The target was a PTS EIIB type-2 domain-containing protein from Candidatus Cryosericum terrychapinii.

Target sequence: MGHQYLIYVACGNAAASASLVGSRLSELLKAEKIETRVETMRVVEVAGHVATKRPALVVITAGSVFSREGLPGDLPVMSGLPLMTMVGVGDFIKKVKEALHLGA

Starting nanobody, numbered sequentially along the chain: QVQLVESGGGLVQAGGSLRLSCAASESISSFDIVGWFRQAPGPEREFVATINTRDGGTYYRNSVKGRFTISRDNAKNTVYLQMNNMKPEDTAVYYCAAIRIIDPARGEAEDYWGQGTQVTVSS

Predicted starting complex, target first:
Amino acid sequence: MGHQYLIYVACGNAAASASLVGSRLSELLKAEKIETRVETMRVVEVAGHVATKRPALVVITAGSVFSREGLPGDLPVMSGLPLMTMVGVGDFIKKVKEALHLGA
Amino acid sequence: QVQLVESGGGLVQAGGSLRLSCAASESISSFDIVGWFRQAPGPEREFVATINTRDGGTYYRNSVKGRFTISRDNAKNTVYLQMNNMKPEDTAVYYCAAIRIIDPARGEAEDYWGQGTQVTVSS
């Protein structure tokens, strides 16, 4: 059993977007032999959850504009839009692996 | 207000087929993504198949690829999931869902869910 990475996937008002992005992320990373525990939540809950248990990565179903207020400066935060649209998925997964400190 | 109503669930033997239908109260083209999710006993709802309504692209979770087909009939405002060669692990409540992207830069989207339909595959 390998290491399992904790990832938070957060949405604004559309819970289906977090569910879709989270499910796709977990499946794509598993295909790369990276085991994850994905927890979905709303963006307003992220800071509180991070304070309780810090994840390896936060994925927001927002685009490039989102608030990092209350988050550690060194915590990776990424847009999950590529996993909603299925455009740019390869580059997205490469960036996830970099954020998890895994090699190219 | 958007309503999604699933039908077609039931009990099927392993290797059998079912077809799910999702009737929407408005045009499928008014959404950006429509599709099917499922929830087995356990905590997590997982995607099964989606259609990108703008380019018609279809996407499947790996475990159903080649066995399930998502389609739509725009005239009937209906999305379908044809499920062939079904396996006991396909047993779940299947939900129709639709996503309308409002502002992708700010992560603003609206989602809509059906009530779910039970699918049970006996071995």
């Amino acid at each position: 059993m390998g290491h399992q990475y904790l990832i938070y996937v957060a949405c604004g008002n559309a819970a289906a977007s977090a569910s879709l992005v989270g499910s796709r992320l977990s499946e794509l990373l598993k295909a790369e032999k990276i085991e994850t525990r994905v927890e979905t939540m709303r963006v307003v809950e992220v800071a509180g959850h991070v304070a309780t248990k810090r994840p390896a990565l936060v994925v927001i179903t927002a685009g490039s504009v989102f608030s990092r207020e209350g988050l550690p400066g060194d915590l990776p935060v990424m847009s999950g839009l590529p996993l909603m649209t299925m455009v740019g998925v390869g580059d997205f997964i490469k960036k996830v692996k970099e954020a998890l400190h895994l090699g190219a | 207000q958007v309503q999604l109503v699933e039908s077609g669930g039931g009990l099927v033997q392993a290797g059998g087929s079912l077809r799910l239908s999702c009737a929407a109260s408005e045009s499928i083209s008014s959404f950006d993504i429509v599709g099917w999710f499922r929830q087995a006993p356990g905590p997590e709802r997982e995607f099964v198949a989606t259609i990108n309504t703008r380019d018609g692209g279809t996407y499947y979770r790996n475990s159903v690829k080649g066995r399930f087909t998502i389609s739509r009939d725009n005239a009937k405002n209906t999305v379908y999931l044809q499920m062939n060669n079904m396996k006991p692990e396909d047993t779940a409540v299947y939900y129709c869902a639709a996503i309308r992207i409002i502002d992708p830069a700010r992560g603003e989207a609206e989602d809509y869910w059906g009530q779910g339909t039970q699918v049970t595959v006996s071995s």

All structures and effects on binding described here were predicted by a model, not measured in a laboratory.

## Candidate 1: positions 33 and 104

The first candidate combined I to T at position 33 in CDR1 with P to R at position 104 in CDR3. The binder's I33 lay against the target's L20 and M84, while P104 only grazed its L81.

The modelled interaction stayed about as strong, and the starting design remained the running best. T33 traded packing for a hydrogen bond to the target's M84 backbone, and R104 settled against L81. Either both edits mattered little or their effects cancelled.

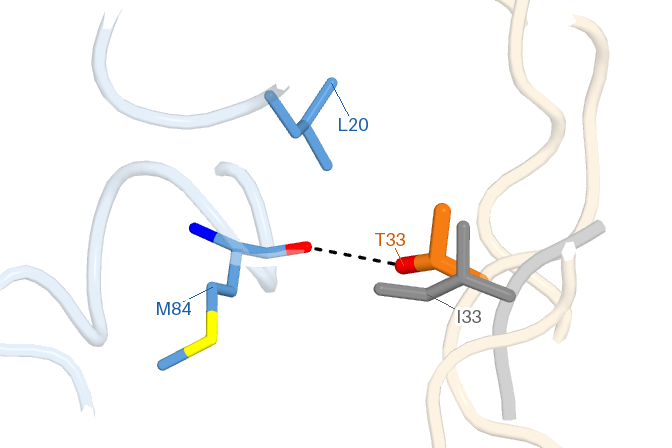
I to T at position 33 beside target L20 and M84, with the old side chain gray, the new one orange and the target blue. Throughout, dashed lines are the polar contacts of just the one model drawn; the text follows the consensus of the predictions, so the two can differ.

## Candidate 2: position 107

Next came G to A at position 107 in CDR3, where the glycine made only faint contact with target T61, A62 and G63.

This candidate was predicted to bind better and became the running best. A107 packed against target T61 and L81, and the binder's neighbouring R106 gained contact with target G63. The added methyl group probably filled a small gap, and may also have steadied the loop, since alanine is less flexible than glycine.

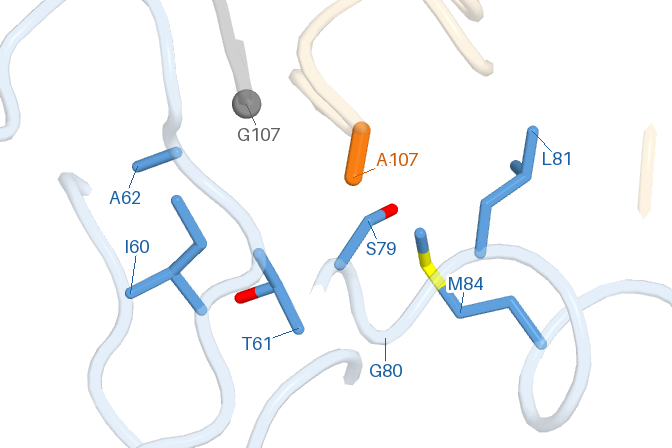
G to A at position 107, with target residues including T61, A62 and L81.

## Candidate 3: position 99

The edit was I to T at position 99, a CDR3 residue that rested on the target's A16.

The modelled interaction got much weaker, so the edit was dropped. T99 left A16 and only brushed target M84. Farther along the loop, binder R106 and A107 lost their packing on target G63 and L81, respectively. A polar hydroxyl was probably a poor substitute for hydrocarbon at this spot.

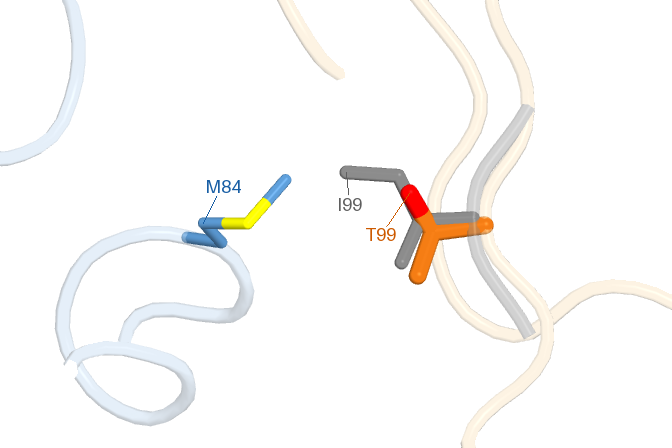
I to T at position 99 with target M84, the old binder overlaid on the new pose.

## Candidate 4: position 33

In the running best, the binder's I33 leaned on target M84. The edit I to V at position 33 shortened it by one carbon.

Predicted binding was essentially unchanged, and isoleucine stayed. V33 barely reached target M84 and T85, which suggested that close packing from this side chain contributed little.

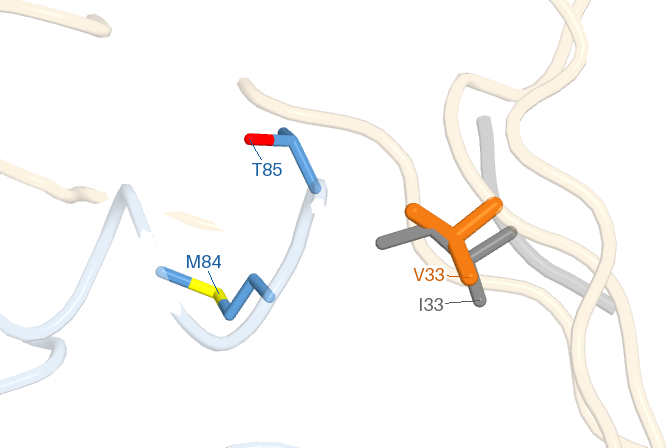
I to V at position 33 near target M84 and T85.

## Candidate 5: position 107

This candidate made the edit A to T at position 107, where alanine sat against target T61 and L81.

It was expected to bind about as well as the running best, which kept its alanine. T107 still touched T61, formed backbone-to-backbone hydrogen bonds with target A62 and G63, and hydrogen-bonded to S79. However, its packing on L81 disappeared, as did that of binder R106 on target G63. The polar gains may simply have offset the lost packing.

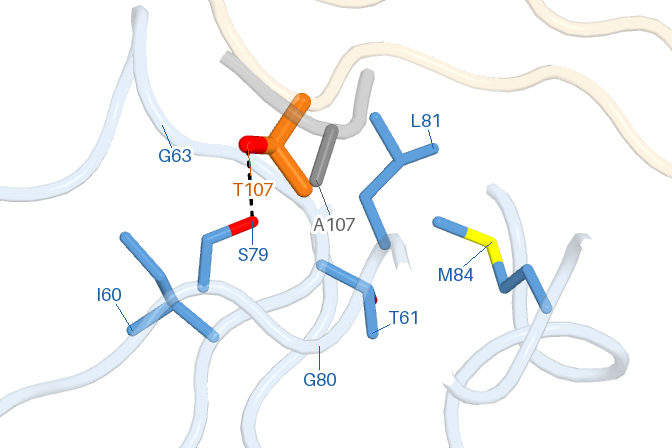
A to T at position 107 among target residues including T61, G63, S79 and L81.

## Candidate 6: position 111

The binder's D111, in CDR3, packed on target A14 and A16 and hydrogen-bonded to the backbone of A15 and A16. The edit was D to Q at position 111.

The result was predicted to bind worse and was set aside. Q111 kept the packing, but its hydrogen bonds shifted to the backbone of A16 and S17, and binder I99 lost contact with target A16. A15 and A16 lie at the start of a helix, where exposed backbone NH groups welcome a negative charge. Glutamine, longer and neutral, probably capped that helix less well.

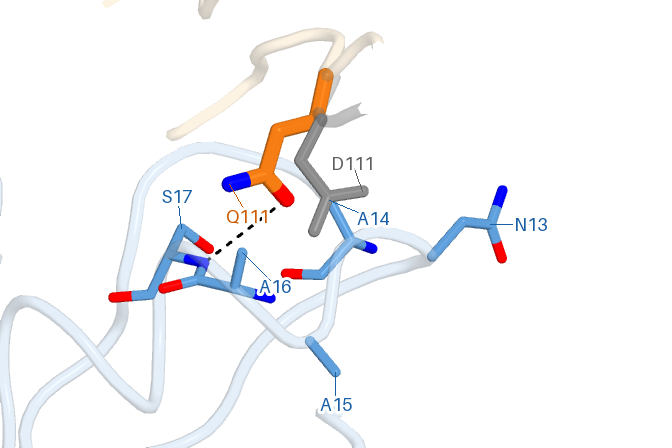
D to Q at position 111 beside target N13 through S17.

## Candidate 7: positions 109 and 111

Two CDR3 edits came together: A to Y at position 109 and D to V at position 111. A109 only skimmed target A14, T61 and M84, whereas D111 was bonded to the backbone of target A15 and A16.

This was expected to be a far weaker binder, and neither edit was kept. Y109 packed against target S17, T61 and M84, hydrogen-bonding to S17 and T61. V111 retained only packing on A14, and several binder contacts rearranged, with I99 moving from target A16 to M84. Losing the aspartate was a likely cause, though the tyrosine's share could not be separated.

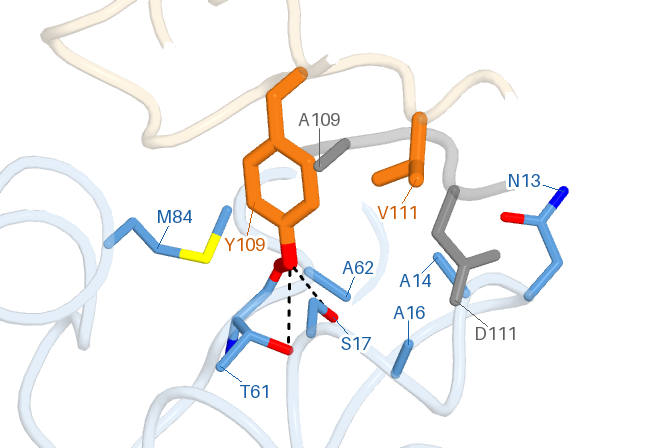
A to Y at position 109 and D to V at position 111, with target residues including A14, S17, T61 and M84.

## Candidate 8: position 111

Here the only edit was D to Y at position 111, replacing the aspartate that bonded to the start of the target's helix.

The modelled interaction weakened sharply, leaving the running best in place. Y111 lay against target A14, S17 and M84 without the backbone hydrogen bonds. Elsewhere, binder F37, N62 and I99 lost contacts with target S19, E27 and A16, respectively. The bulky ring apparently disturbed the wider fit while offering no substitute for the carboxylate.

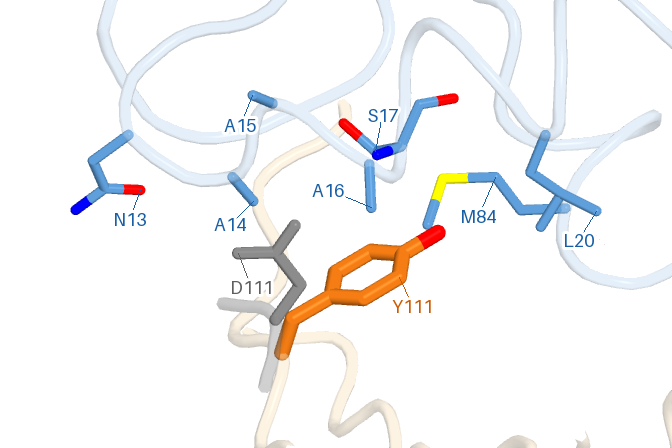
D to Y at position 111, with target residues including A14, A16, S17 and M84.

## Candidate 9: position 99

The edit I to V at position 99 trimmed the side chain that packed on target A16.

The candidate was predicted to bind about the same and was not adopted. V99 barely met A16, and binder A107 lost its packing on target L81. Valine and threonine are similar in size, so the earlier loss with threonine probably reflected polarity more than shortness.

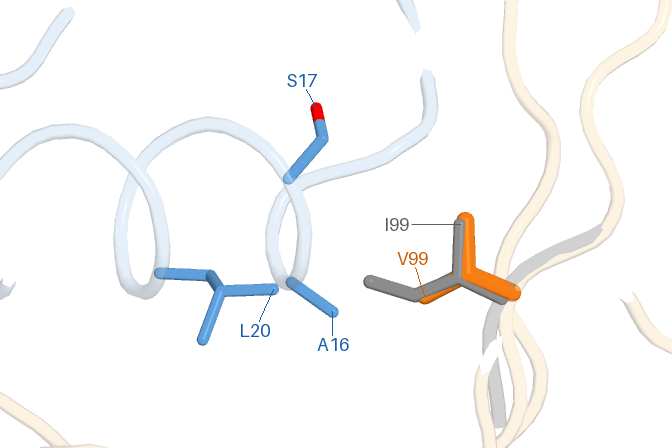
I to V at position 99 near target A16, S17 and L20.

## Candidate 10: positions 59 and 106

This candidate paired Y to M at position 59 in CDR2 with R to M at position 106 in CDR3. Y59 rested on target M86. R106 packed on target G63 and S64 and shared a backbone-to-backbone hydrogen bond with G63.

Predicted binding got worse, and both edits were discarded. M106 preserved all of arginine's contacts, while M59 touched target R24 as well as M86. Since no contact was lost at either position, the contacts did not explain the decline.

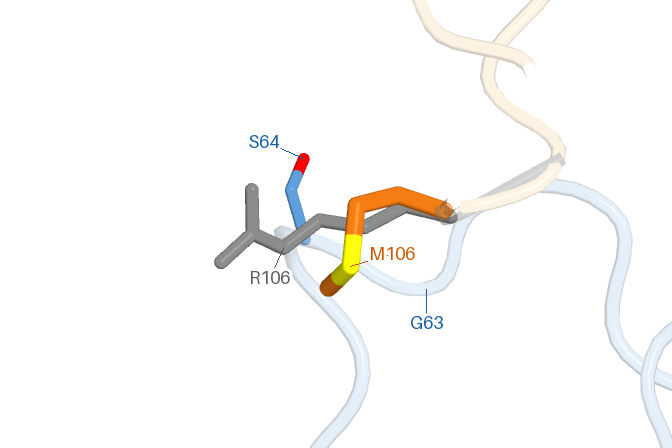
R to M at position 106 beside target G63 and S64.

## Candidate 11: position 59

Y to M at position 59 was then tested alone, again replacing the ring that lay on target M86.

It too was expected to be a weaker binder than the running best, so tyrosine stayed. M59 again reached target R24 and M86, and binder F37 lost its packing on target S19. This edit was therefore enough to lower predicted binding, perhaps because a flat, rigid ring supported M86 better than a flexible chain did.

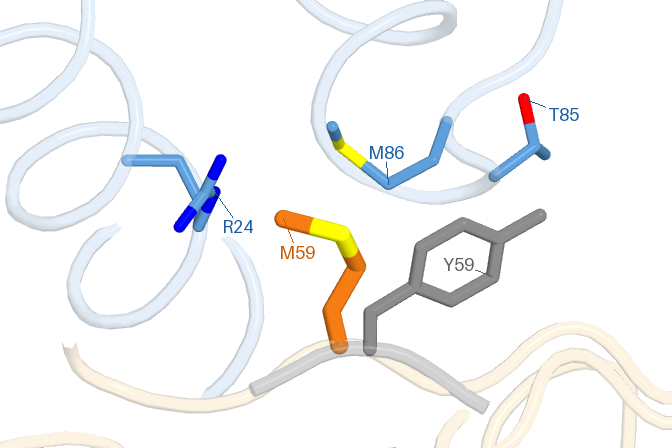
Y to M at position 59 with target R24, T85 and M86.

## Candidate 12: position 33

The edit I to P at position 33 replaced the CDR1 side chain touching target M84.

The modelled interaction got weaker, and proline was not retained. P33 packed on target L20 instead, while binder N52 gained a hydrogen bond to the target's M84 backbone and packing on T85. Because valine and threonine had been tolerated, the latter alongside another edit, proline's constraint on the backbone was a likelier cause than the loss of isoleucine.

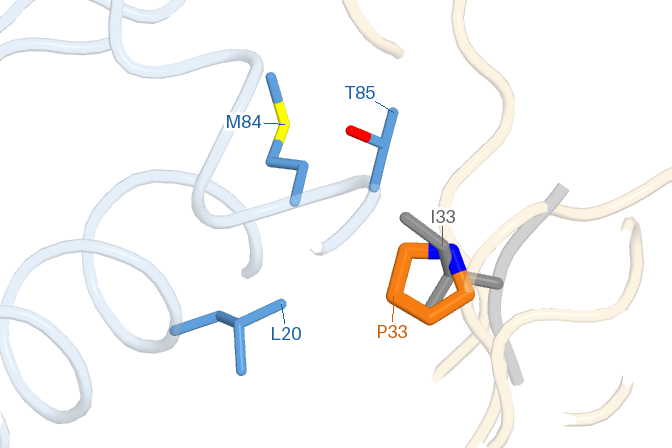
I to P at position 33 near target L20, M84 and T85.

## Candidate 13: position 108

The binder's E108, in CDR3, hydrogen-bonded to target S64. The edit E to D at position 108 kept the charge on a shorter side chain.

This candidate was expected to be a stronger binder and took over as the running best, with A107 still in place. D108 kept the S64 hydrogen bond, added bonds to the backbone of target G63 and S64, and packed against A62 and S64. The shorter reach seemed to seat the carboxylate neatly against this target loop.

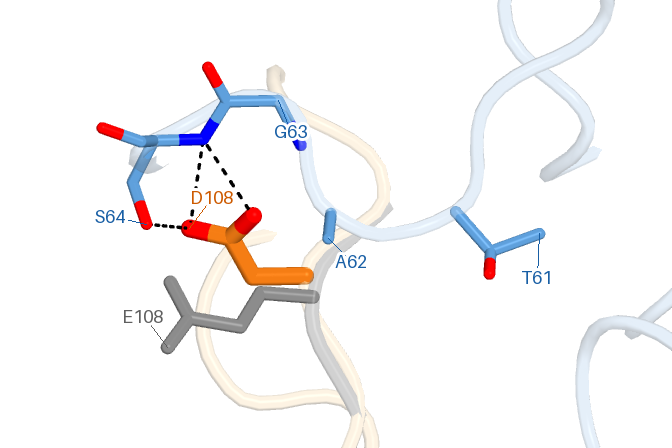
E to D at position 108 beside target T61, A62, G63 and S64.

## Candidate 14: position 58

The edit was T to I at position 58, a CDR2 residue with no lasting contact with the target.

The modelled interaction hardly changed, and threonine stayed. I58 also made no consistent contact, so its extra hydrophobic surface presumably had nothing on the target to pack against.

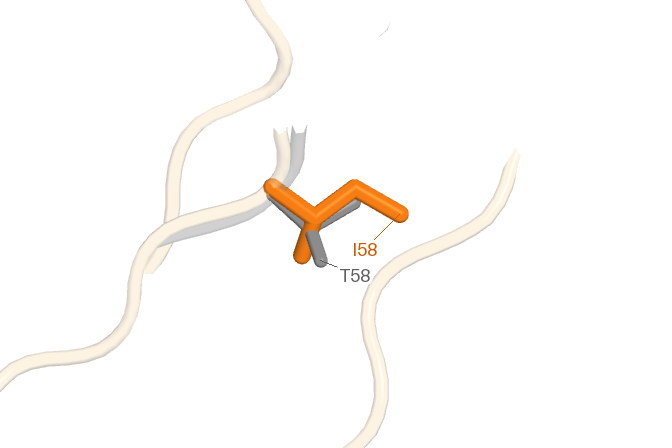
T to I at position 58, with no target residue close enough to draw.

## Candidate 15: positions 55 and 99

This candidate joined D to N at position 55 in CDR2 with I to L at position 99 in CDR3. D55 barely reached target V87, and I99 packed on target A16.

The pair was predicted to bind better, and both edits entered the running best. N55 still only grazed V87, but L99 now covered S17 as well as A16. Leucine branches farther from the backbone, which may have suited the helix surface. Neither edit was tested alone, however, and removing the charge at position 55 could also have helped.

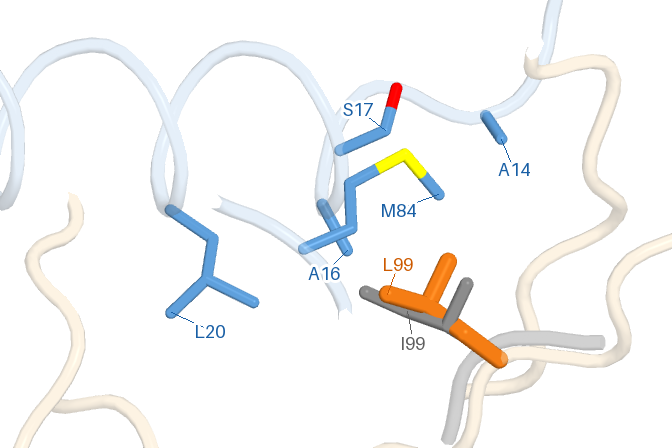
I to L at position 99, with target residues including A16, S17 and L20.

## Candidate 16: position 107

The edit A to L at position 107 enlarged the side chain nestled against target T61 and L81.

The candidate was predicted to bind worse, so alanine remained. L107 touched the same residues, but binder D108 lost its hydrogen bonds to the backbone of target G63 and S64, along with its packing on S64. Leucine probably needed more room than the site offered and pushed its neighbour out of place.

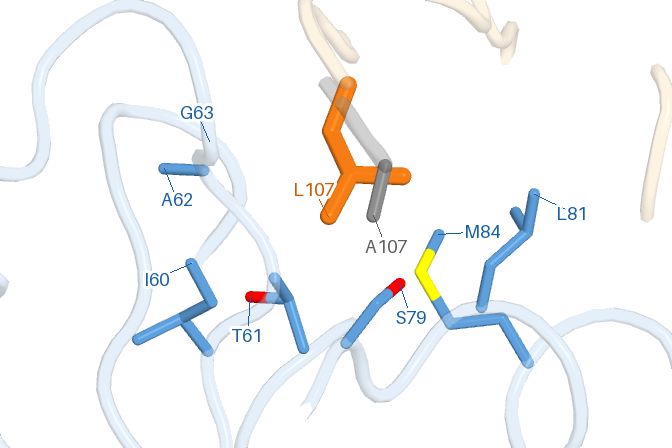
A to L at position 107 among target residues including T61, G63 and L81.

## Candidate 17: positions 50 and 110

The edits were T to W at position 50 in CDR2 and E to D at position 110 in CDR3. T50 packed on target L20 and hydrogen-bonded to R24, while E110 hardly touched target A14.

The modelled interaction became far weaker, and neither edit was carried forward. W50 spread across target L20, M84 and M86 but lost the R24 bond, and D110 remained peripheral. Tryptophan's bulk and the missing bond were the likelier causes, although the edits were not separated.

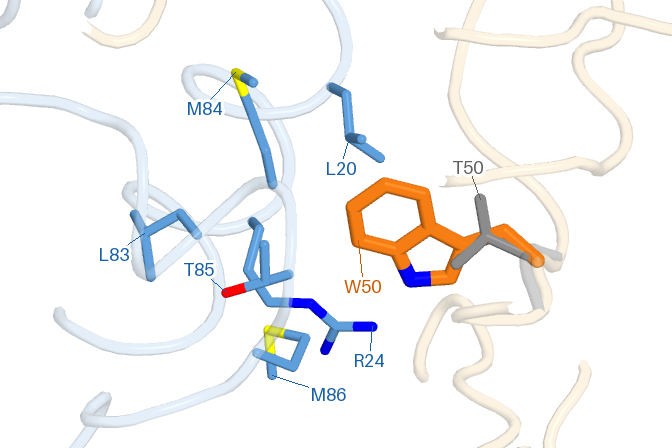
T to W at position 50, with target residues including L20, R24, M84 and M86.

## Candidate 18: position 108

The edit D to K at position 108 reversed the charge of the residue bonded to target G63 and S64.

This was expected to be a much weaker binder, and aspartate was kept. K108 lost all those contacts and merely brushed target N13. A long, positive side chain could not accept hydrogen bonds as the carboxylate had, which probably cost the binder its hold on this loop.

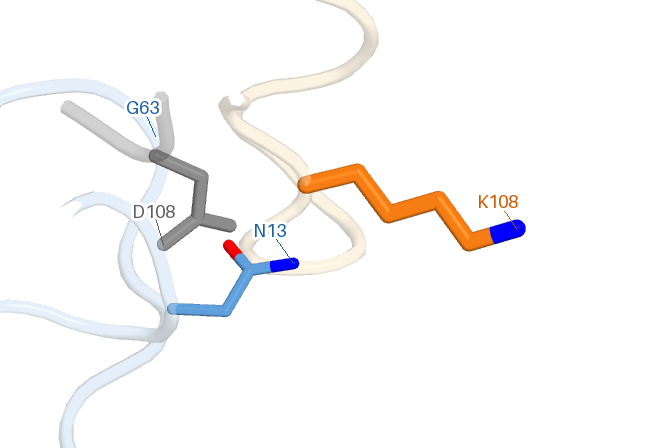
D to K at position 108 with target N13 and G63, the old binder overlaid on the new pose.

## The overall best

Candidate 15 was the overall best. It carried D to N at position 55, I to L at position 99, G to A at position 107 and E to D at position 108. It was predicted to bind far better than the starting design, with a confidently modelled interface.

Final sequence: QVQLVESGGGLVQAGGSLRLSCAASESISSFDIVGWFRQAPGPEREFVATINTRNGGTYYRNSVKGRFTISRDNAKNTVYLQMNNMKPEDTAVYYCAALRIIDPARADAEDYWGQGTQVTVSS

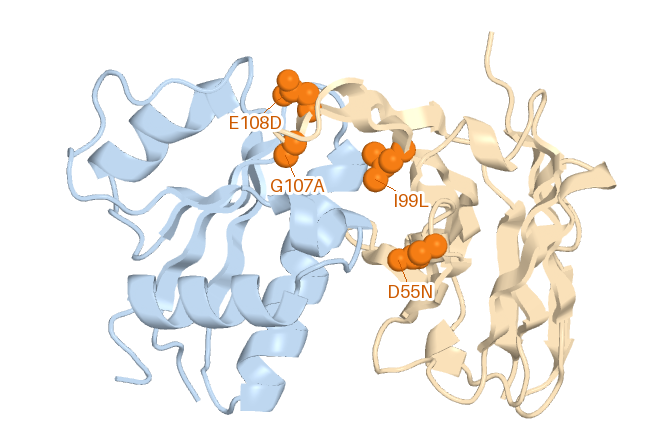
The final complex, with the target pale blue, the binder pale orange and the side chains that differ from the start as orange spheres.

## What this target wants

The predictions favored short, acidic side chains at two binder positions in CDR3: D111 against the target's backbone at A15 and A16, and D108 against its G63 and S64 loop. They also favored a small residue at binder position 107, beside target T61 and L81, and a nonpolar one at position 99, over target A16 and S17.

Outside CDR3, the predictions supported keeping the binder's aromatic Y59 on target M86 and probably its small, polar T50 by target R24. Framework residues F47, N62 and W113 also contacted the target's helix but were never edited. Binder positions 33 and 58 were more forgiving.

The edits to avoid, by these predictions, were replacing the final aspartate at 108 or 111, putting threonine at 99, proline at 33 or methionine at 59, and adding bulk at 107 or probably 50. Well-placed hydrogen bonds and modest, close-fitting side chains fared better in the models than large residues that merely touched more of the target.